The target is a thioredoxin-like fold domain-containing protein from Bacillota.

Target sequence: MTELLYFRLNNCPYCRQAEKYLEELTEENPGYKSISIRYIDEDRQTELANSFDYWYVPCFFLRDKKLHEGAASKRDIKAVLDAADREISKTTAPSAR

Starting nanobody, numbered sequentially along the chain: QVQLVETGGGLVQPGGSLRLSCTASGFTVDDYIMNWVRQAPGKGLEWLSGIPRRSGRTSYADSVKGRFTISRDNAKNTLYLQMNSLQPDDTAVYFCARESLGGRRGDVGGMDYWGQGTQVTVSS

A model of the two together, with the target as the first chain:
Amino acid sequence: MTELLYFRLNNCPYCRQAEKYLEELTEENPGYKSISIRYIDEDRQTELANSFDYWYVPCFFLRDKKLHEGAASKRDIKAVLDAADREISKTTAPSAR
Amino acid sequence: QVQLVETGGGLVQPGGSLRLSCTASGFTVDDYIMNWVRQAPGKGLEWLSGIPRRSGRTSYADSVKGRFTISRDNAKNTLYLQMNSLQPDDTAVYFCARESLGGRRGDVGGMDYWGQGTQVTVSS
Repeated sequence: MTELLYFRLNNCPYCRQAEKYLEELTEENPGYKSISIRYIDEDRQTELANSFDYWYVPCFFLRDKKLHEGAASKRDIKAVLDAADREISKTTAPSAR
Repeated sequence: QVQLVETGGGLVQPGGSLRLSCTASGFTVDDYIMNWVRQAPGKGLEWLSGIPRRSGRTSYADSVKGRFTISRDNAKNTLYLQMNSLQPDDTAVYFCARESLGGRRGDVGGMDYWGQGTQVTVSS
């Protein structure tokens, strides 16, 4: 339901680095695999990318909220995944209790 | 060869206006984040404004917000800075600069190609 949007470019070494961290973090904590990540190639989906307010890749949004923009450390990527995981928990867990 | 050439500098009275141009060759300005940066006498580099790839979502330093406007003409492969309400402390050499991916807004360290600069002097 809730998707983590990930804006990227094929020729971006910072994006390759972020994708490496995504892989590493997911291996370390398989719970992150439940996060739906939509990969958006800026070159292929240019109109969609232009509708979001960002300059640098890698860039992560949860709905319309920017979680990270630009070169990312492993800690940055973990923070993105944790934020997304928190939102998925809200949409799948009963909030009445 | 990548090249950036600034023009339009000069002497202007306080309160006046100037428009700077930066003509690019060897690349398309619409494909890169493009920036204006200035250096006042005896001071460091100050980022002023930027314009992202294929978008009009521009950004400005607080010191120039409301007075300066960045724009781009893709047909002429040219970047512009419209400067209004100029004051003596706007006196500086003004550079246009191309920026690579993965940076942070306002970080001059991420800019890989620079023009030679154009002098702007605001004086009575």

All structures and binding effects here are computed, and none is measured.

## Round 1: Leu101→Tyr

Leu101, in the binder's CDR3 loop, rests against target Leu9 and Cys12. With tyrosine here, the binder is predicted to far outperform the starting design, and it becomes the current lead.

Tyr101 keeps those contacts and reaches target Asn11, Pro13, Tyr14 and Val57, while binder Gly102 gains a backbone hydrogen bond to Val57. The broad ring probably covers this junction of loop and helix better than leucine can.

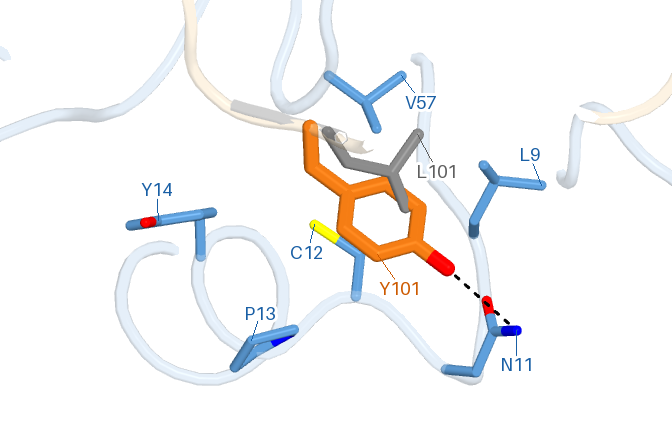
Leu101→Tyr, with the old side chain in gray, the new one in orange, and target Leu9, Asn11, Cys12, Pro13, Tyr14 and Val57 in blue. Dashes in these pictures mark polar contacts in a single prediction; the text goes by what most predictions agree on, which may be fewer bonds.

## Round 2: Pro52→Asn + Ser100→Gly

Pro52 in CDR2 lies against target Trp55, while Ser100 in CDR3 has no lasting contact. Together the changes make predicted binding much stronger, and both join Tyr101 in the current lead.

Asn52 still meets Trp55 and adds a hydrogen bond to the backbone of target Tyr54. Binder Arg57 leaves target Ser51 and Phe52, gaining a salt bridge to Asp53 and packing against Trp55. Gly100 makes no stable contact. The new amide may anchor CDR2, but this round cannot separate the two changes.

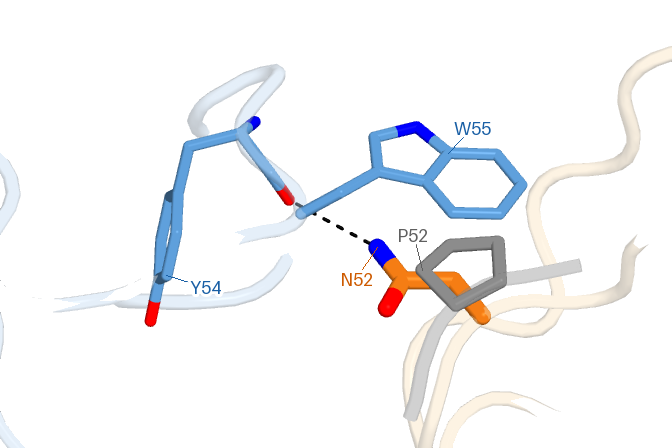
Pro52→Asn beside target Tyr54 and Trp55.

## Round 3: Tyr101→Phe

In the current lead, CDR3's Tyr101 covers target Asn11, Cys12, Pro13 and Tyr14. Phenylalanine versus tyrosine is a tie in predicted binding, so Tyr101 stays.

Phe101 covers the same patch and also touches target Leu9. This suggests that the ring matters and the hydroxyl is dispensable.

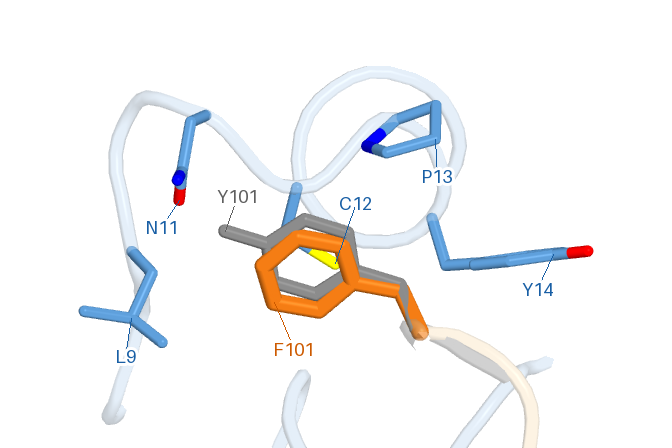
Tyr101→Phe with target Leu9, Asn11, Cys12, Pro13 and Tyr14.

## Round 4: Asn52→His

Asn52 in CDR2 hydrogen-bonds to the backbone of target Tyr54 and sits against Trp55. Relative to the current lead, histidine gives a much poorer predicted binder and is dropped.

His52 retains the Trp55 contact but lacks the hydrogen bond, and binder Arg57 loses its packing against target Asp53 and Trp55. The bulkier ring probably cannot place a donor where the amide does.

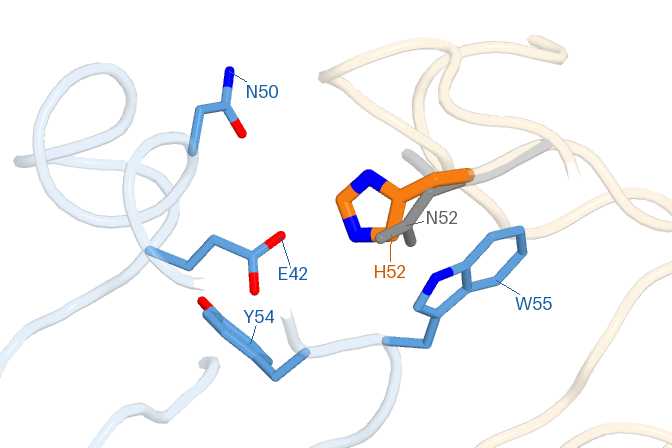
Asn52→His among target Glu42, Asn50, Tyr54 and Trp55.

## Round 5: Tyr101→Leu + Arg104→Met

In CDR3, Tyr101 spans target Asn11 through Tyr14, and the backbone of Arg104 hydrogen-bonds to target Tyr56. The variant is predicted to underperform the current lead by a wide margin, and neither change is kept.

Leu101 touches only Asn11, and Met104 just grazes Tyr56, without the hydrogen bond. Losing the ring is a likely cause given round 1, though methionine may add to the cost.

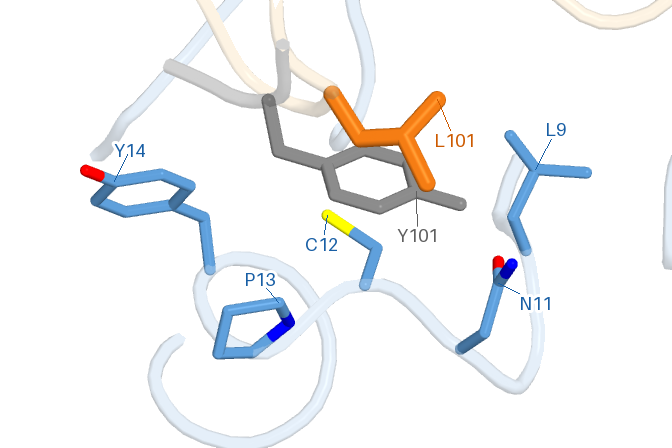
Tyr101→Leu near target Leu9, Asn11, Cys12, Pro13 and Tyr14.

## Round 6: Arg54→Lys

Arg54 in CDR2 forms a salt bridge with target Asp43 and leans on Thr46. Lysine leaves computed binding about the same, and the current lead stands.

Lys54 keeps the Thr46 contact but not the salt bridge. That ion pair apparently adds little, perhaps because water competes for both charges.

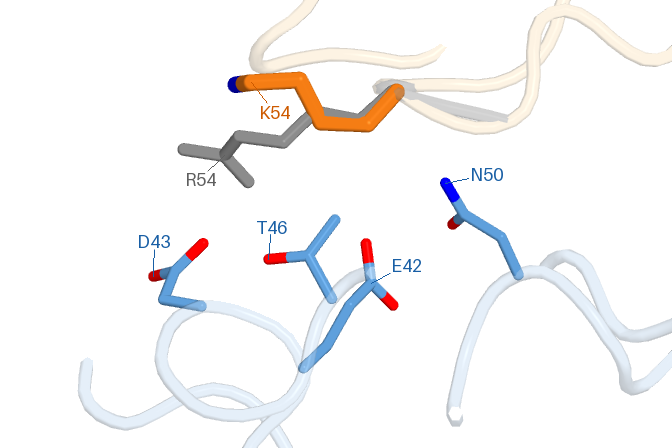
Arg54→Lys with target Glu42, Asp43, Thr46 and Asn50.

## Round 7: Arg105→Lys

Arg105 in CDR3 lies along target Trp55, and its backbone hydrogen-bonds to Tyr56. Between the variant and the current lead, predicted binding is a draw, so Arg105 remains.

Lys105 preserves both interactions and also rests against Tyr56. Either long side chain can plausibly lay its methylene groups against the aromatic surface.

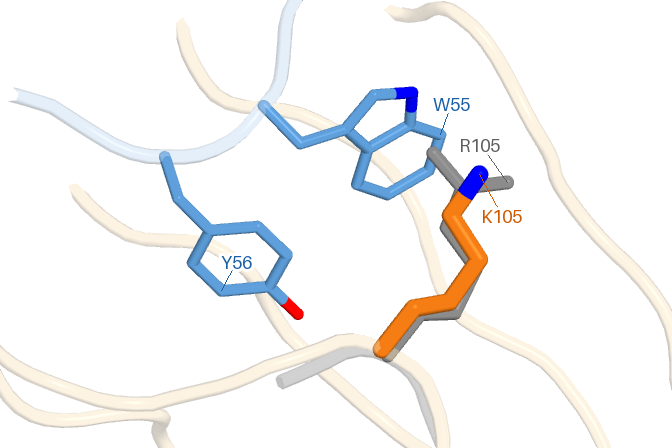
Arg105→Lys beside target Trp55 and Tyr56.

## Round 8: Thr58→Val

Thr58 in CDR2 only brushes target Trp55. Relative to the current lead, valine gives an equivalent binder in the prediction and is not adopted.

Val58 is just as peripheral. The two side chains have similar shapes, and the hydroxyl seems to have no important role at the interface.

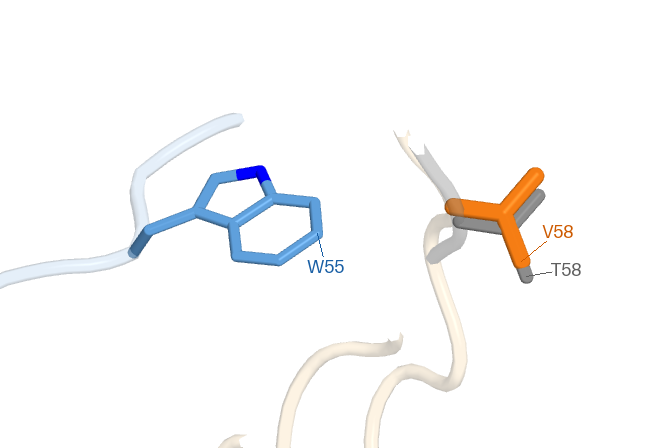
Thr58→Val near target Trp55.

## Round 9: Ser59→Val

Ser59 in CDR2 sits against target Trp55. With valine, the binder is expected to perform like the current lead, which stays unchanged.

Val59 still meets Trp55, while binder Arg105 loses its contact with that ring. There appears to be room for a small branched side chain, but no net reward.

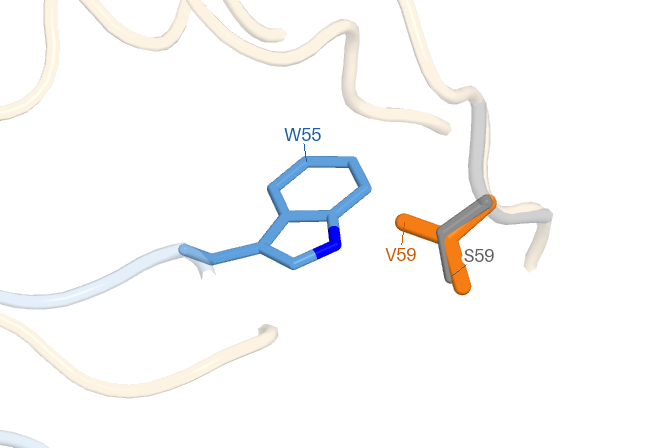
Ser59→Val beside target Trp55.

## Round 10: Ile51→Leu + Glu99→Phe

Ile51 in CDR2 scarcely reaches target Trp55, while Glu99 in CDR3 both touches and hydrogen-bonds to target Tyr56. The pair of changes makes modelled binding weaker and is set aside.

Leu51 remains marginal. Phe99 touches Tyr56 without the hydrogen bond, and binder Arg105 loses contact with Trp55. The target tyrosine may need a polar partner here, although neither change is tested alone.

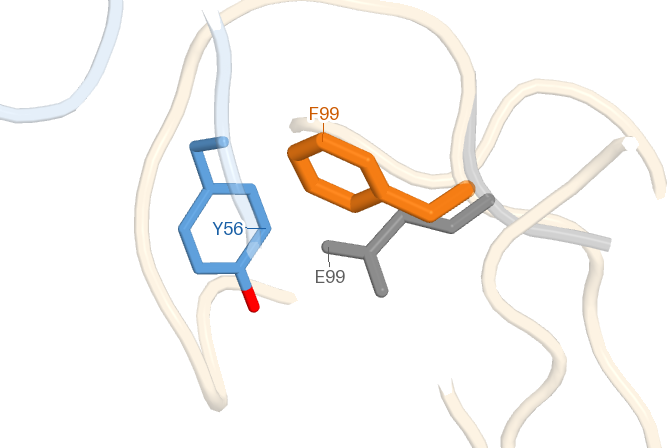
Glu99→Phe next to target Tyr56.

## Round 11: Asn52→Pro

This change restores the starting CDR2 residue in place of Asn52, which bonds to the backbone of target Tyr54 and contacts Trp55. The predicted binding advantage goes to the current lead, so Asn52 stays.

Pro52 touches Trp55 but has no donor for the hydrogen bond. Binder Arg57 also loses its salt bridge to target Asp53, and new polar contacts elsewhere in CDR2 evidently do not compensate. Because Gly100 is retained, this round isolates a benefit of Asn52, while leaving open how much glycine contributes in round 2.

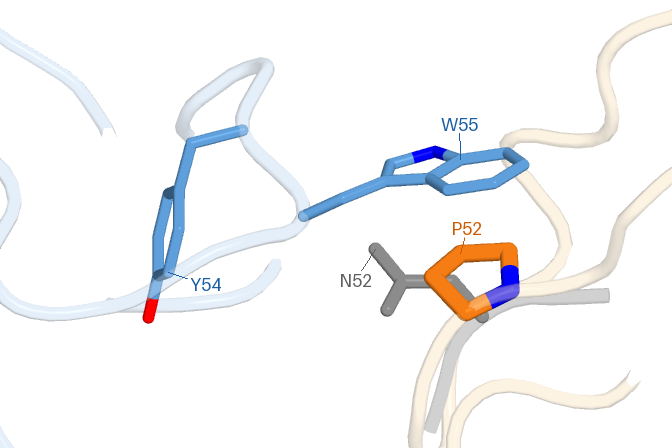
Asn52→Pro with target Tyr54 and Trp55.

## Round 12: Tyr101→Val + Gly102→Leu

In CDR3, Tyr101 covers target Asn11 through Tyr14, and Gly102 lightly touches Tyr14. Relative to the current lead, these changes give a far poorer predicted binder and are discarded.

Val101 only skims Asn11 and Pro13, while Leu102 settles against Pro13 and Tyr14. Binder Arg53 loses target Leu9, and binder Arg57 loses its salt bridge. Bulk at the neighboring position seems not to replace the ring, and removing glycine may also restrict the loop.

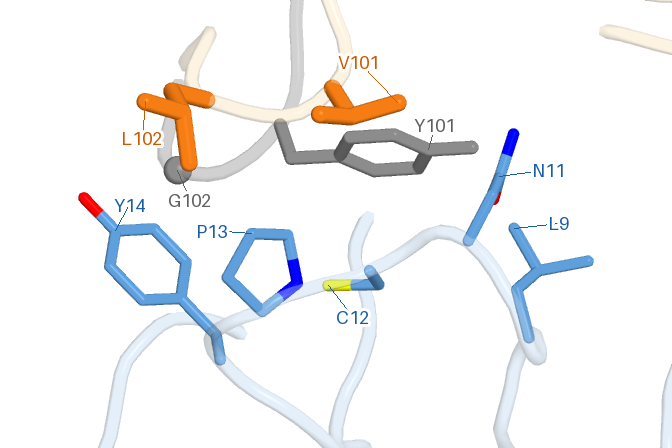
Tyr101→Val + Gly102→Leu with target Leu9, Asn11, Cys12, Pro13 and Tyr14.

## Round 13: Asn52→Tyr + Arg53→Leu

In CDR2, Asn52 and Arg53 hydrogen-bond to the target backbone at Tyr54 and Trp55, respectively. Arg53 also forms a salt bridge with target Glu42 and touches Leu9. The variant is predicted to fall far short of the current lead and is not kept.

Neither new residue can be placed reliably, so contacts cannot explain the result. On chemical grounds, leucine cannot replace arginine's polar interactions, and tyrosine may be too large for position 52.

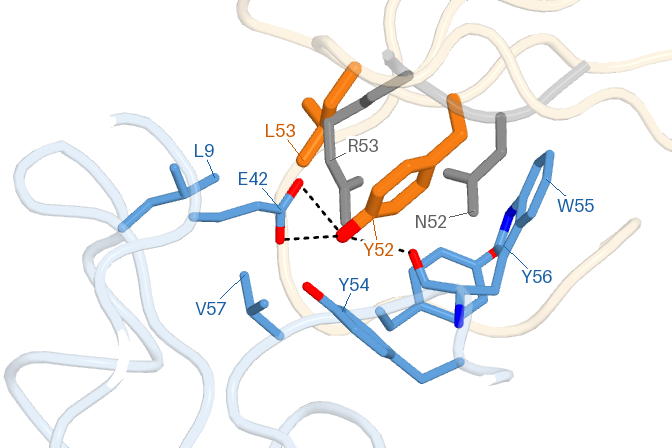
Asn52→Tyr + Arg53→Leu with target Leu9, Glu42, Tyr54, Trp55, Tyr56 and Val57.

## Round 14: Gly50→Leu + Arg54→His

In CDR2, Gly50 makes only glancing contact with target Trp55, while Arg54 pairs with target Asp43 and touches Thr46. The changes make predicted binding much weaker, and both are dropped.

Leu50 now presses against Trp55, and His54 keeps only Thr46. Binder Asn52 and Arg57 lose their hydrogen bonds to the target backbone. Since losing the Asp43 salt bridge is tolerated in round 6, crowding by Leu50 is a plausible cause, though it is not isolated.

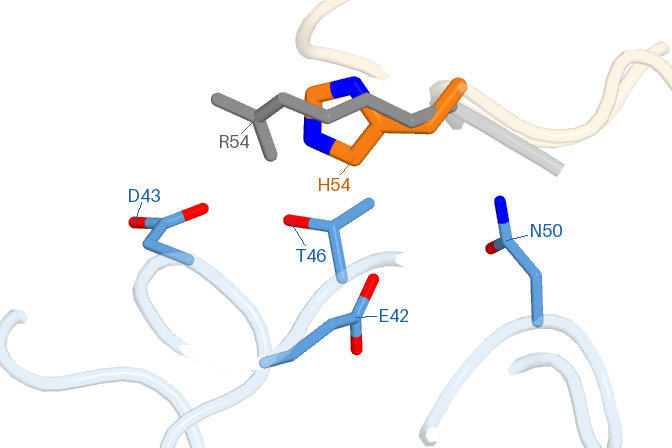
Arg54→His near target Glu42, Asp43, Thr46 and Asn50.

## Round 15: Gly103→Lys + Arg105→Asn

In CDR3, Gly103 grazes target Tyr56, while Arg105 lies along target Trp55 and bonds to Tyr56 through its own backbone. In computed binding, the current lead has the advantage and is retained.

Lys103 gains contact with Tyr56, but Asn105 no longer engages the target consistently. Binder Tyr101 trades target Pro13 for Leu9. Asparagine may be too short to do what arginine and lysine do at 105, or replacing glycine may reshape the loop.

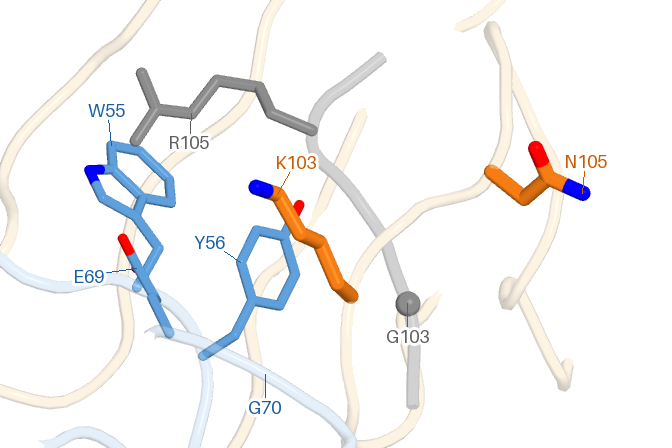
Gly103→Lys + Arg105→Asn with target Trp55, Tyr56, Glu69 and Gly70.

## Round 16: Ser59→Trp

Ser59 in CDR2 borders target Trp55. Relative to the current lead, tryptophan gives a poorer predicted binder, so serine stays.

Trp59 still contacts Trp55, but binder Arg53 loses target Leu9, and both it and binder Arg54 gain contacts with target Glu42. As serine and valine both fit, the large indole probably nudges CDR2 into a less favorable position.

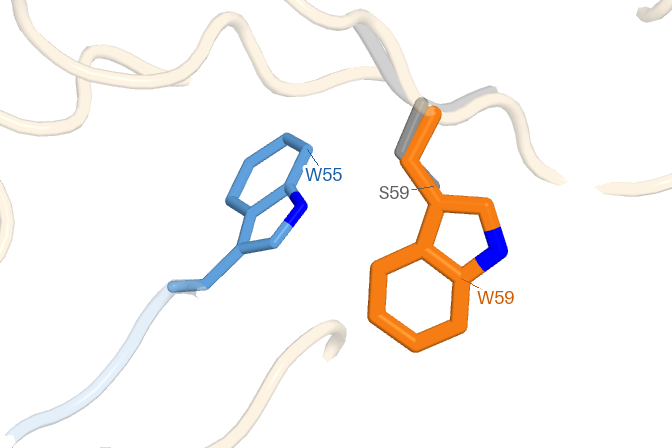
Ser59→Trp beside target Trp55.

## Round 17: Tyr101→His

Tyr101 in CDR3 lies across target Asn11, Cys12, Pro13 and Tyr14. With histidine, the binder is predicted to underperform the current lead, and the change is not kept.

His101 touches target Leu9 and Cys12 and makes a backbone hydrogen bond with Val57, but gives up Asn11, Pro13 and Tyr14. Its smaller, more polar ring probably suits this largely nonpolar patch less well than tyrosine or phenylalanine.

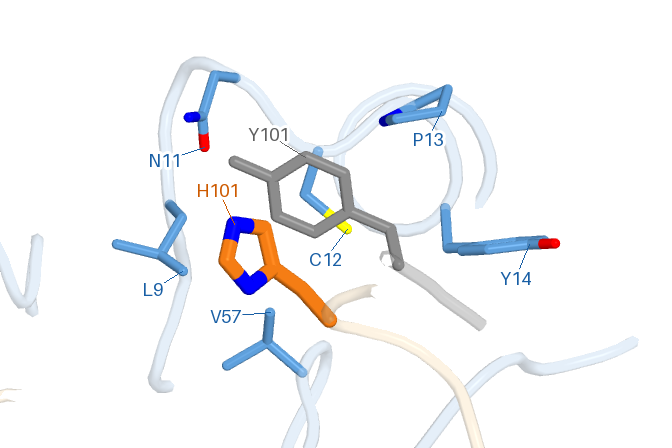
Tyr101→His among target Leu9, Asn11, Cys12, Pro13, Tyr14 and Val57.

## Final design

The best design overall comes from round 2 and carries Pro52→Asn + Ser100→Gly + Leu101→Tyr. It is predicted to bind far better than the starting nanobody, and its interface is modelled with confidence.

Final sequence: QVQLVETGGGLVQPGGSLRLSCTASGFTVDDYIMNWVRQAPGKGLEWLSGINRRSGRTSYADSVKGRFTISRDNAKNTLYLQMNSLQPDDTAVYFCAREGYGGRRGDVGGMDYWGQGTQVTVSS

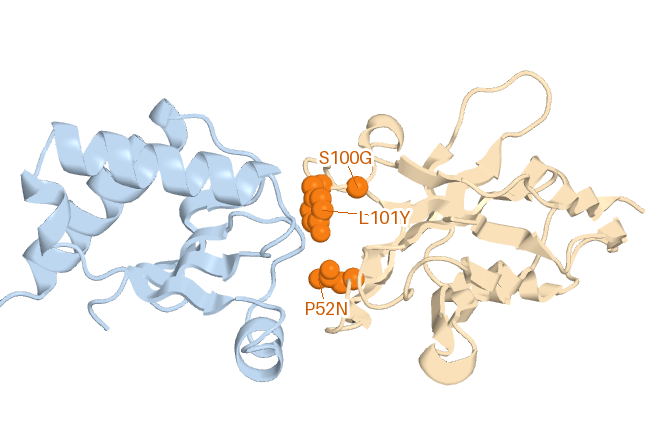
The final complex, with the target in pale blue, the binder in pale orange and the side chains that differ from the start as orange spheres.

## What this target wants

The predictions favor a tyrosine or phenylalanine ring at binder position 101, covering target Asn11 through Tyr14. At binder position 52 they favor asparagine, a compact donor that reaches the backbone of target Tyr54. Single changes support both preferences.

Much of the remaining interface surrounds target Trp55 and Tyr56. Paired changes suggest, less firmly, keeping binder Arg53 for target Glu42 and the Trp55 backbone, binder Glu99 as a polar partner for Tyr56, and a long arginine or lysine at 105. Binder Ile33 touches both aromatic residues and Arg57 pairs with target Asp53, but neither is varied. Lysine at binder position 54 and valine at 58 or 59 are tolerated without predicted gain.

Within the binder, the predictions disfavor leucine or histidine at 101, proline or histidine at 52, and tryptophan at 59. They also lean against enlarging Gly50, Gly102 or Gly103, although each of those changes is seen only alongside another.